The binder, an antibody Fv, covers a patch of strands and loops on a thioesterase from Flavobacteriales. The strands present several tyrosines, and the loops are rich in lysine.

Target: MIEFSTVPFRVRYSETDQMGFVHHSNYLKYFEMARIEWLNSIGYSYKKLEEEGIVMPVLTADLKFKKPCFFDDLLTVYLYINEIPQTRIFFKYMITNQLKNKVAYGNTSLAFLDTRKRIPIRCPKNFIDSIQSLL

Starting design: VH: EVQLVESGGGLVQPKGSLKLSCAASGFTISDYQMNWVRQAPGKGLEWVARIDELFGEIVTYYADSVKDRFTISRDDSQSMLYLQMNNLKTEDTAMYYCVRQGFVYWGQGTSVTVSS VL: DIQMTQSPASLSASVGETVTITCRASGNIGKDLAWFQQKQGKSPQLLVYNAAALLDGVPSRFSGSGSGTQYSLKINSLQPEDFGSYYCQHETSSSVTFGGGTKLEIK

Binder residues are labelled VH or VL and numbered sequentially along each chain; unlabelled residues belong to the target. All structures and binding outcomes are computed predictions, not measurements. The starting design is the first running best, and changes are discarded unless stated otherwise.

## Design 1

The change is VH tyrosine 32 to tryptophan, at a residue that grazes Lys67 and Asn101. The predicted outcome for binding is a steep decline. No reliable pose emerges, so the larger ring may not fit beside these loops.

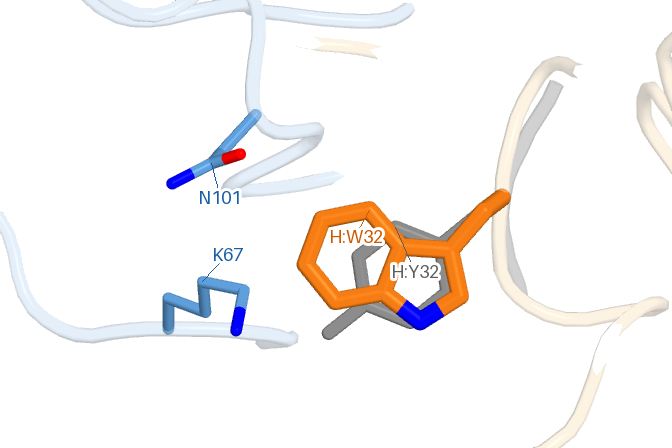
VH tyrosine 32 (gray) to tryptophan (orange), with target Lys67 and Asn101 (blue). These views use one predicted model apiece and draw its polar contacts as dashes; the text follows the consensus of the predictions, so the two can differ.

## Design 2

VH Glu53 makes a backbone hydrogen bond to Lys102, and VL Ser93 hydrogen-bonds to Glu3. With VH glutamate 53 to asparagine and VL serine 93 to leucine, the binder is expected to bind about as tightly. The backbone bond survives, and leucine lies against Tyr78 and Tyr80, perhaps offsetting the lost bond to Glu3.

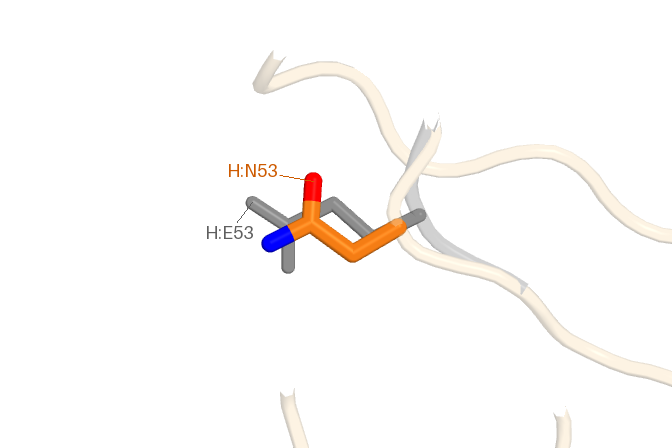
VH glutamate 53 to asparagine, with no target residue close enough to draw.

## Design 3

VH Leu54 rests on Tyr80. Under VH leucine 54 to aspartate, the modelled interface becomes much weaker. The pose is uncertain; a carboxylate is probably a poor substitute for hydrocarbon against an aromatic ring.

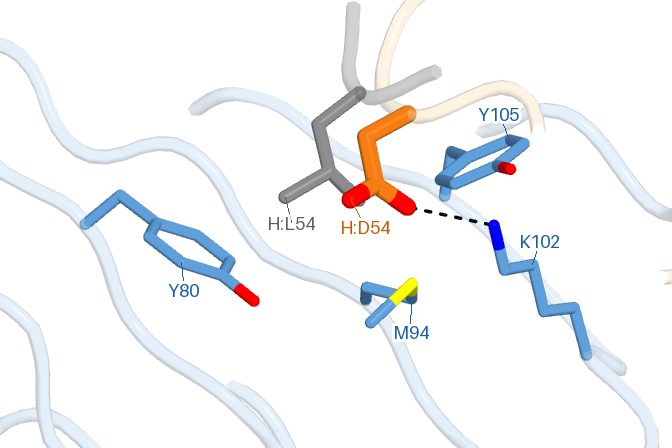
VH leucine 54 to aspartate, with target Tyr80, Met94, Lys102 and Tyr105.

## Design 4

VH glycine 102 to arginine alters a residue that brushes Leu99. Predicted binding is essentially unchanged. Arginine packs against Leu99 and Lys100, and VH Tyr32 against Asn101. Repulsion from Lys100 and lost packing between VL Tyr49 and Leu99 may cancel these gains.

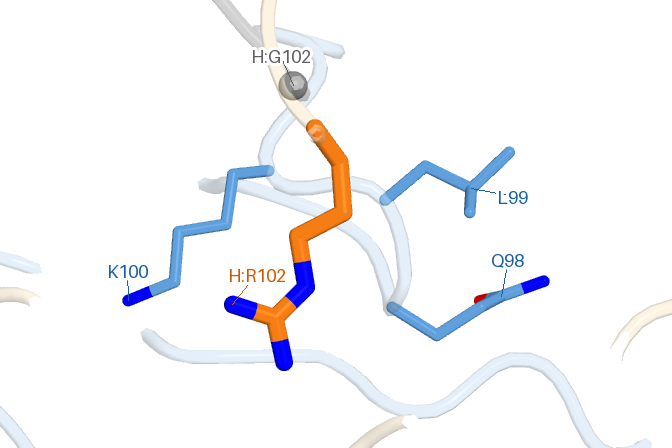
VH glycine 102 to arginine, with target Gln98, Leu99 and Lys100.

## Design 5

This design combines VH glutamine 33 to glutamate with VL aspartate 32 to asparagine, alanine 52 to asparagine and glutamate 91 to aspartate. VL Asp32 forms a salt bridge with Lys100 and VL Glu91 packs against it; the others lack steady contacts. The binder is expected to bind far less tightly. It cannot be placed reliably, and although disturbing both acids around Lys100 is a plausible cause, no change is isolated.

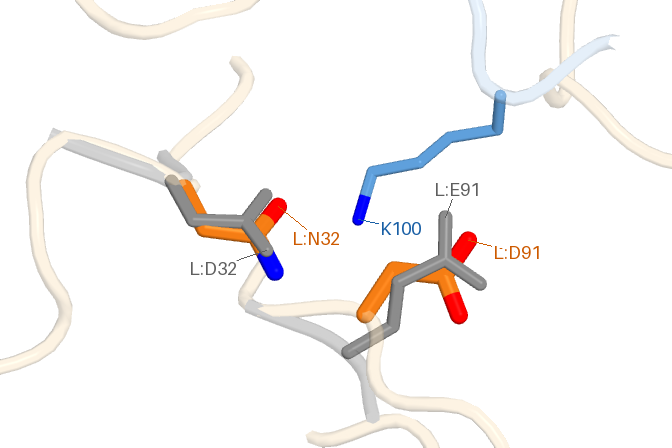
VL glutamate 91 to aspartate and aspartate 32 to asparagine, overlaid on the earlier pose with target Lys100.

## Design 6

The changes are VH glutamine 101 to aspartate, VH glycine 102 to alanine, VL lysine 31 to phenylalanine and VL leucine 55 to alanine. VH Gln101 lies against Lys100 and hydrogen-bonds to its backbone, VH Gly102 and VL Leu55 skim Leu99, and VL Lys31 has no stable partner. The predicted interface becomes far weaker. Without a dependable pose, the contacts cannot identify the cause.

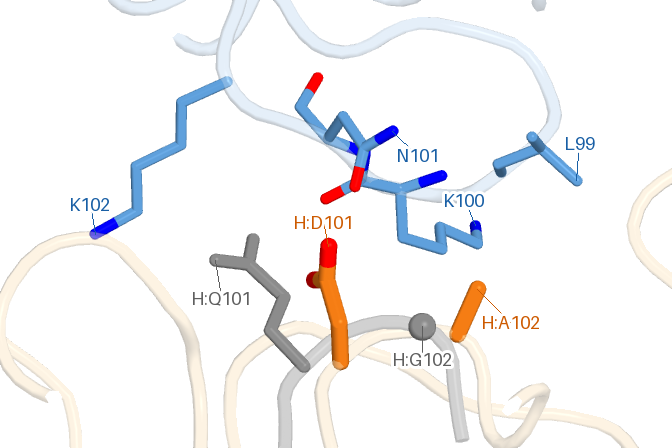
VH glutamine 101 to aspartate and glycine 102 to alanine, with target Leu99 through Lys102.

## Design 7

VH phenylalanine 55 to tryptophan accompanies VL aspartate 32 to phenylalanine. VH Phe55 nestles among Tyr80, Lys92, Tyr93 and Tyr105, while VL Asp32 pairs with Lys100. The computed outcome is a large decline in binding. No clear pose results, and either crowding or the lost salt bridge could be responsible.

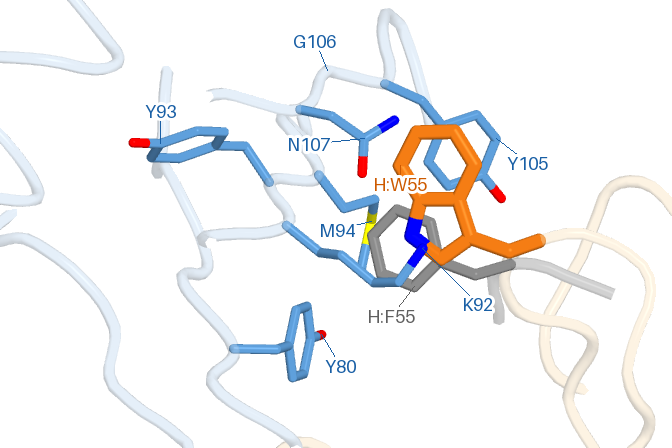
VH phenylalanine 55 to tryptophan, with target Tyr80, Lys92, Tyr93 and Tyr105.

## Design 8

With VH phenylalanine 55 to tryptophan alone, at the same tyrosine-rich site, the binder is expected to bind much less tightly. The pose is again unreliable. This change is enough to cause a large loss, suggesting that the site cannot accommodate the bulkier indole.

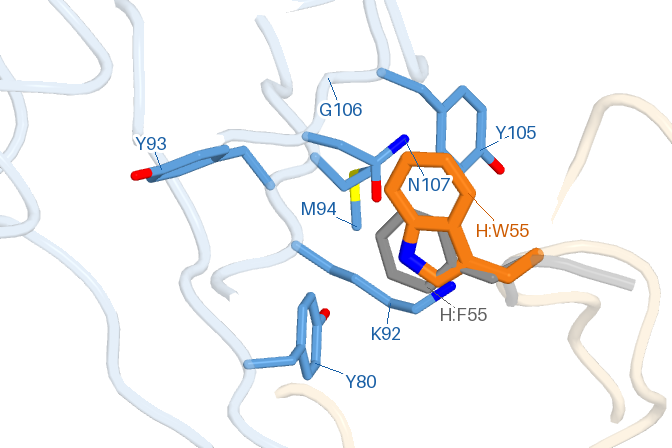
VH phenylalanine 55 to tryptophan, among target Tyr80, Lys92, Tyr93 and Tyr105.

## Design 9

VH glutamine 101 to alanine removes the side chain bonded to the Lys100 backbone, and VL alanine 53 to aspartate alters a position without steady contacts. The modelled interface becomes stronger, and both changes enter the running best. VL Asp53 forms a salt bridge with Arg10, VH Ala101 lightly touches Leu99, Lys100 and Asn101, and VH Tyr32 settles against Asn101. The new charge pair may outweigh the lost hydrogen bond, though neither change is tested alone.

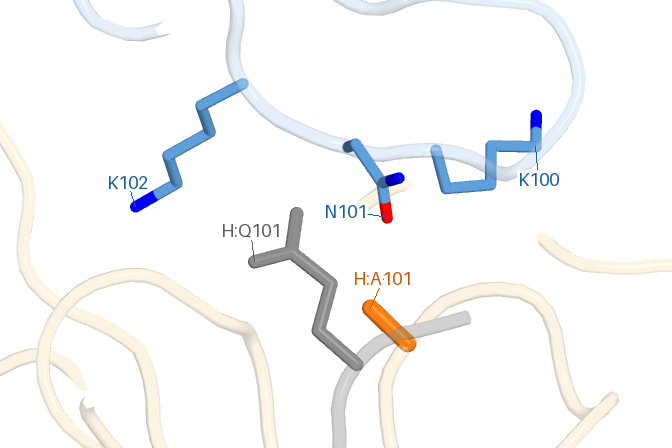
VH glutamine 101 to alanine, with target Lys100, Asn101 and Lys102.

## Design 10

The change is VL lysine 31 to threonine, at a residue with no lasting target contact. The predicted outcome for binding is an improvement, and the change is carried forward. Threonine also lacks a partner, so contacts do not explain the gain. Removing a positive charge may help against this lysine-rich surface.

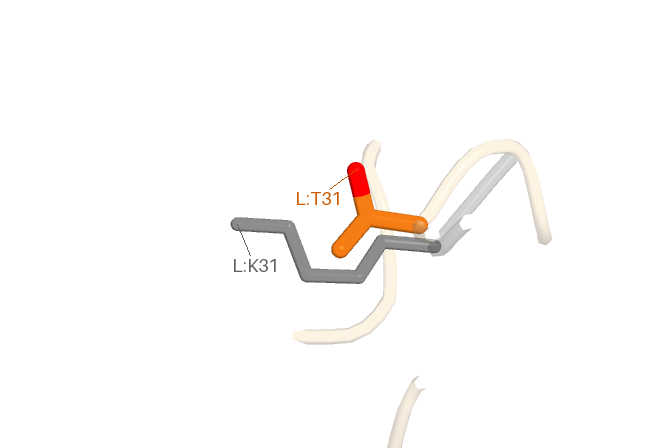
VL lysine 31 to threonine, with no target residue close enough to draw.

## Design 11

VH glutamine 33 to glutamate, glutamate 57 to aspartate and valine 104 to alanine accompany VL serine 93 to arginine. The first two positions lack steady contacts, VH Val104 grazes Leu99, and VL Ser93 hydrogen-bonds to Glu3. The binder is expected to bind more tightly, and all four changes are kept.

VL Arg93 forms a salt bridge with Glu3, hydrogen-bonds to Tyr80 and packs against Glu3, Tyr78 and Met94. The changed VH residues add no contacts, and VH Tyr32 loses its packing against Lys67. Arginine's long stem and charged tip plausibly suit this mixed surface, but its contribution is not isolated.

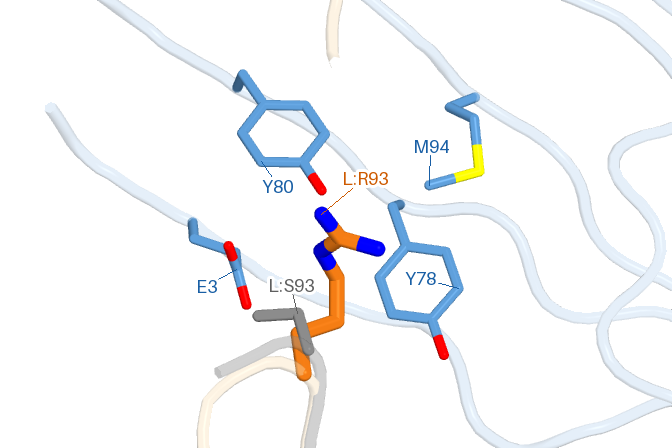
VL serine 93 to arginine, with target Glu3, Tyr78, Tyr80 and Met94.

## Design 12

In the running best, VL Asp32 only brushes Lys100. Under VL aspartate 32 to alanine, the predicted interface becomes neither appreciably stronger nor weaker. Alanine makes no steady contact, but VL Glu91 gains a salt bridge with Lys100 and may compensate.

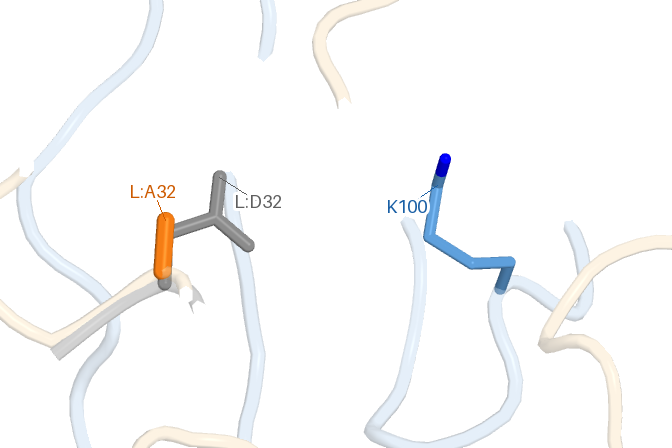
VL aspartate 32 to alanine, with target Lys100.

## Design 13

The changes are VH phenylalanine 55 to glutamate and VL arginine 93 to histidine. The phenylalanine contacts Tyr80, Lys92, Tyr93 and Tyr105, and the arginine engages Glu3, Tyr78, Tyr80 and Met94. Predicted binding declines sharply. No trustworthy pose remains; glutamate probably forfeits the aromatic packing and histidine the salt bridge, but their effects cannot be separated.

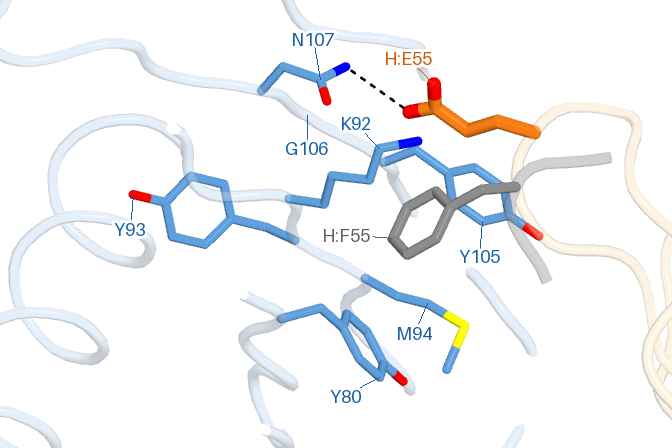
VH phenylalanine 55 to glutamate, with target Tyr80, Lys92, Tyr93 and Tyr105.

## Design 14

VH Arg100 makes only glancing contact with Asn101. With VH arginine 100 to aspartate, the binder is expected to bind less tightly. The new aspartate has no steady partner, and VL Arg93 loses its hydrogen bond to Tyr80, although VL Asp32 regains its salt bridge with Lys100. These indirect shifts suggest that VH Arg100 helps position the binding loops.

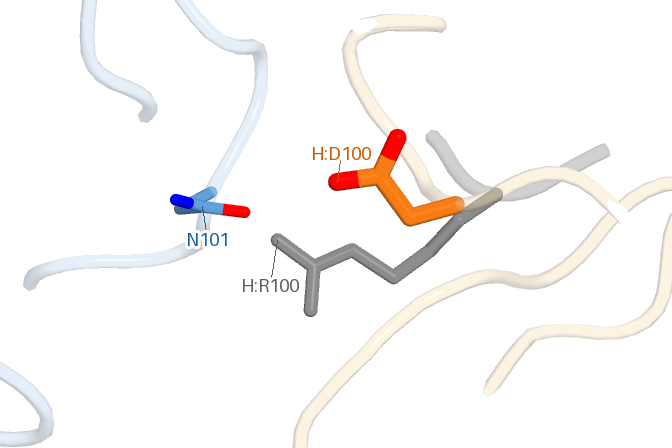
VH arginine 100 to aspartate, with target Asn101.

## Design 15

VL Asp32 skims Lys100, and VL Asn50 rests on Leu74. Under VL aspartate 32 to tyrosine and asparagine 50 to aspartate, the modelled interface becomes weaker. Tyrosine hydrogen-bonds to the Thr6 backbone and lies against Pro8, while VL Asp50 stays on Leu74. The added contacts do not explain the decline, though a charge beside leucine may be costly.

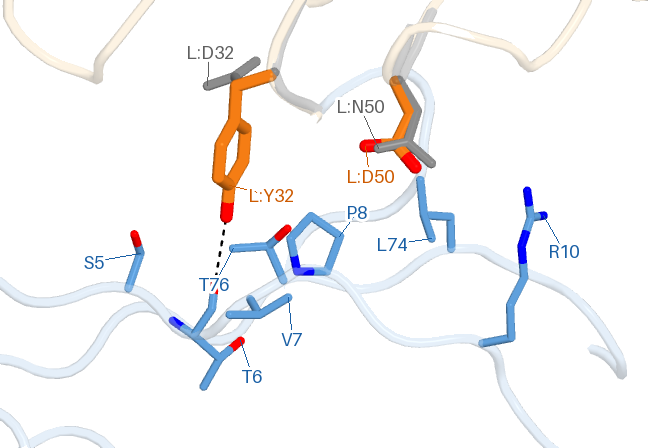
VL aspartate 32 to tyrosine and asparagine 50 to aspartate, with target Thr6, Pro8, Arg10 and Leu74.

## Design 16

VL asparagine 50 to glutamine lengthens the amide side chain resting on Leu74. The predicted outcome for binding is little change. Glutamine keeps that contact, VL Asp32 pairs with Lys100, and VL Tyr49 meets Leu99. These gains may be balanced by the loss of VH Tyr32 packing against Asn101 and of the VL Arg93 bond to Tyr80.

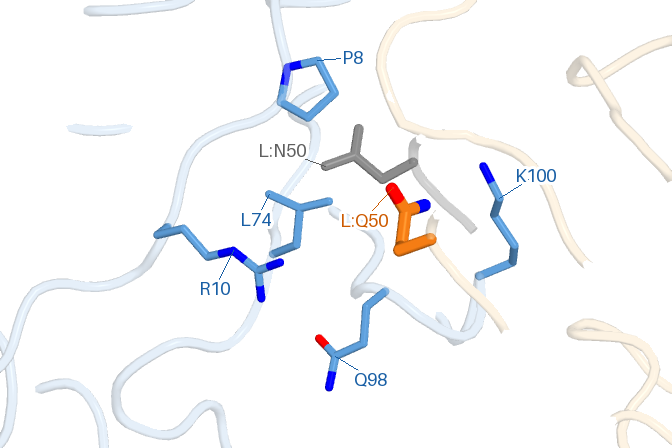
VL asparagine 50 to glutamine, with target Pro8, Arg10, Leu74, Gln98 and Lys100.

## Final design

Design 11 is the overall best, and is predicted to bind far better than the start. It carries VH Glu33, Asp57, Ala101 and Ala104, together with VL Thr31, Asp53 and Arg93.

Final sequence: VH: EVQLVESGGGLVQPKGSLKLSCAASGFTISDYEMNWVRQAPGKGLEWVARIDELFGDIVTYYADSVKDRFTISRDDSQSMLYLQMNNLKTEDTAMYYCVRAGFAYWGQGTSVTVSS VL: DIQMTQSPASLSASVGETVTITCRASGNIGTDLAWFQQKQGKSPQLLVYNAADLLDGVPSRFSGSGSGTQYSLKINSLQPEDFGSYYCQHETRSSVTFGGGTKLEIK

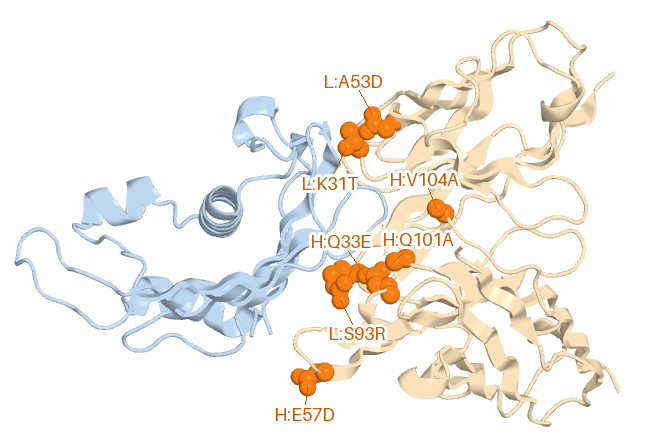
The final complex, with the target pale blue, the binder pale orange and side chains that differ from the start as orange spheres.

The predictions favor a hydrophobic center, with leucine at VH 54 against Tyr80 and phenylalanine at VH 55 among Tyr80, Lys92, Tyr93 and Tyr105. Around it they favor complementary charges: VH Asp31 with Lys66, VH Asp52 with Lys102, VL Asp53 with Arg10 and VL Arg93 with Glu3, the last two tested only alongside other changes. Threonine is preferred to lysine at VL 31, alanine suffices at VH 101, and either neutral amide serves at VL 50. The acid at VL 32 appears dispensable when VL Glu91 can pair with Lys100.

The predictions disfavor tryptophan at VH 32 or VH 55, and aspartate at VH 54 or VH 100. Glutamate at VH 55 and aspartate at VL 50 are also suspect, although neither is isolated. Even on this positively charged surface, an added acid seems best placed where it can reach a basic partner.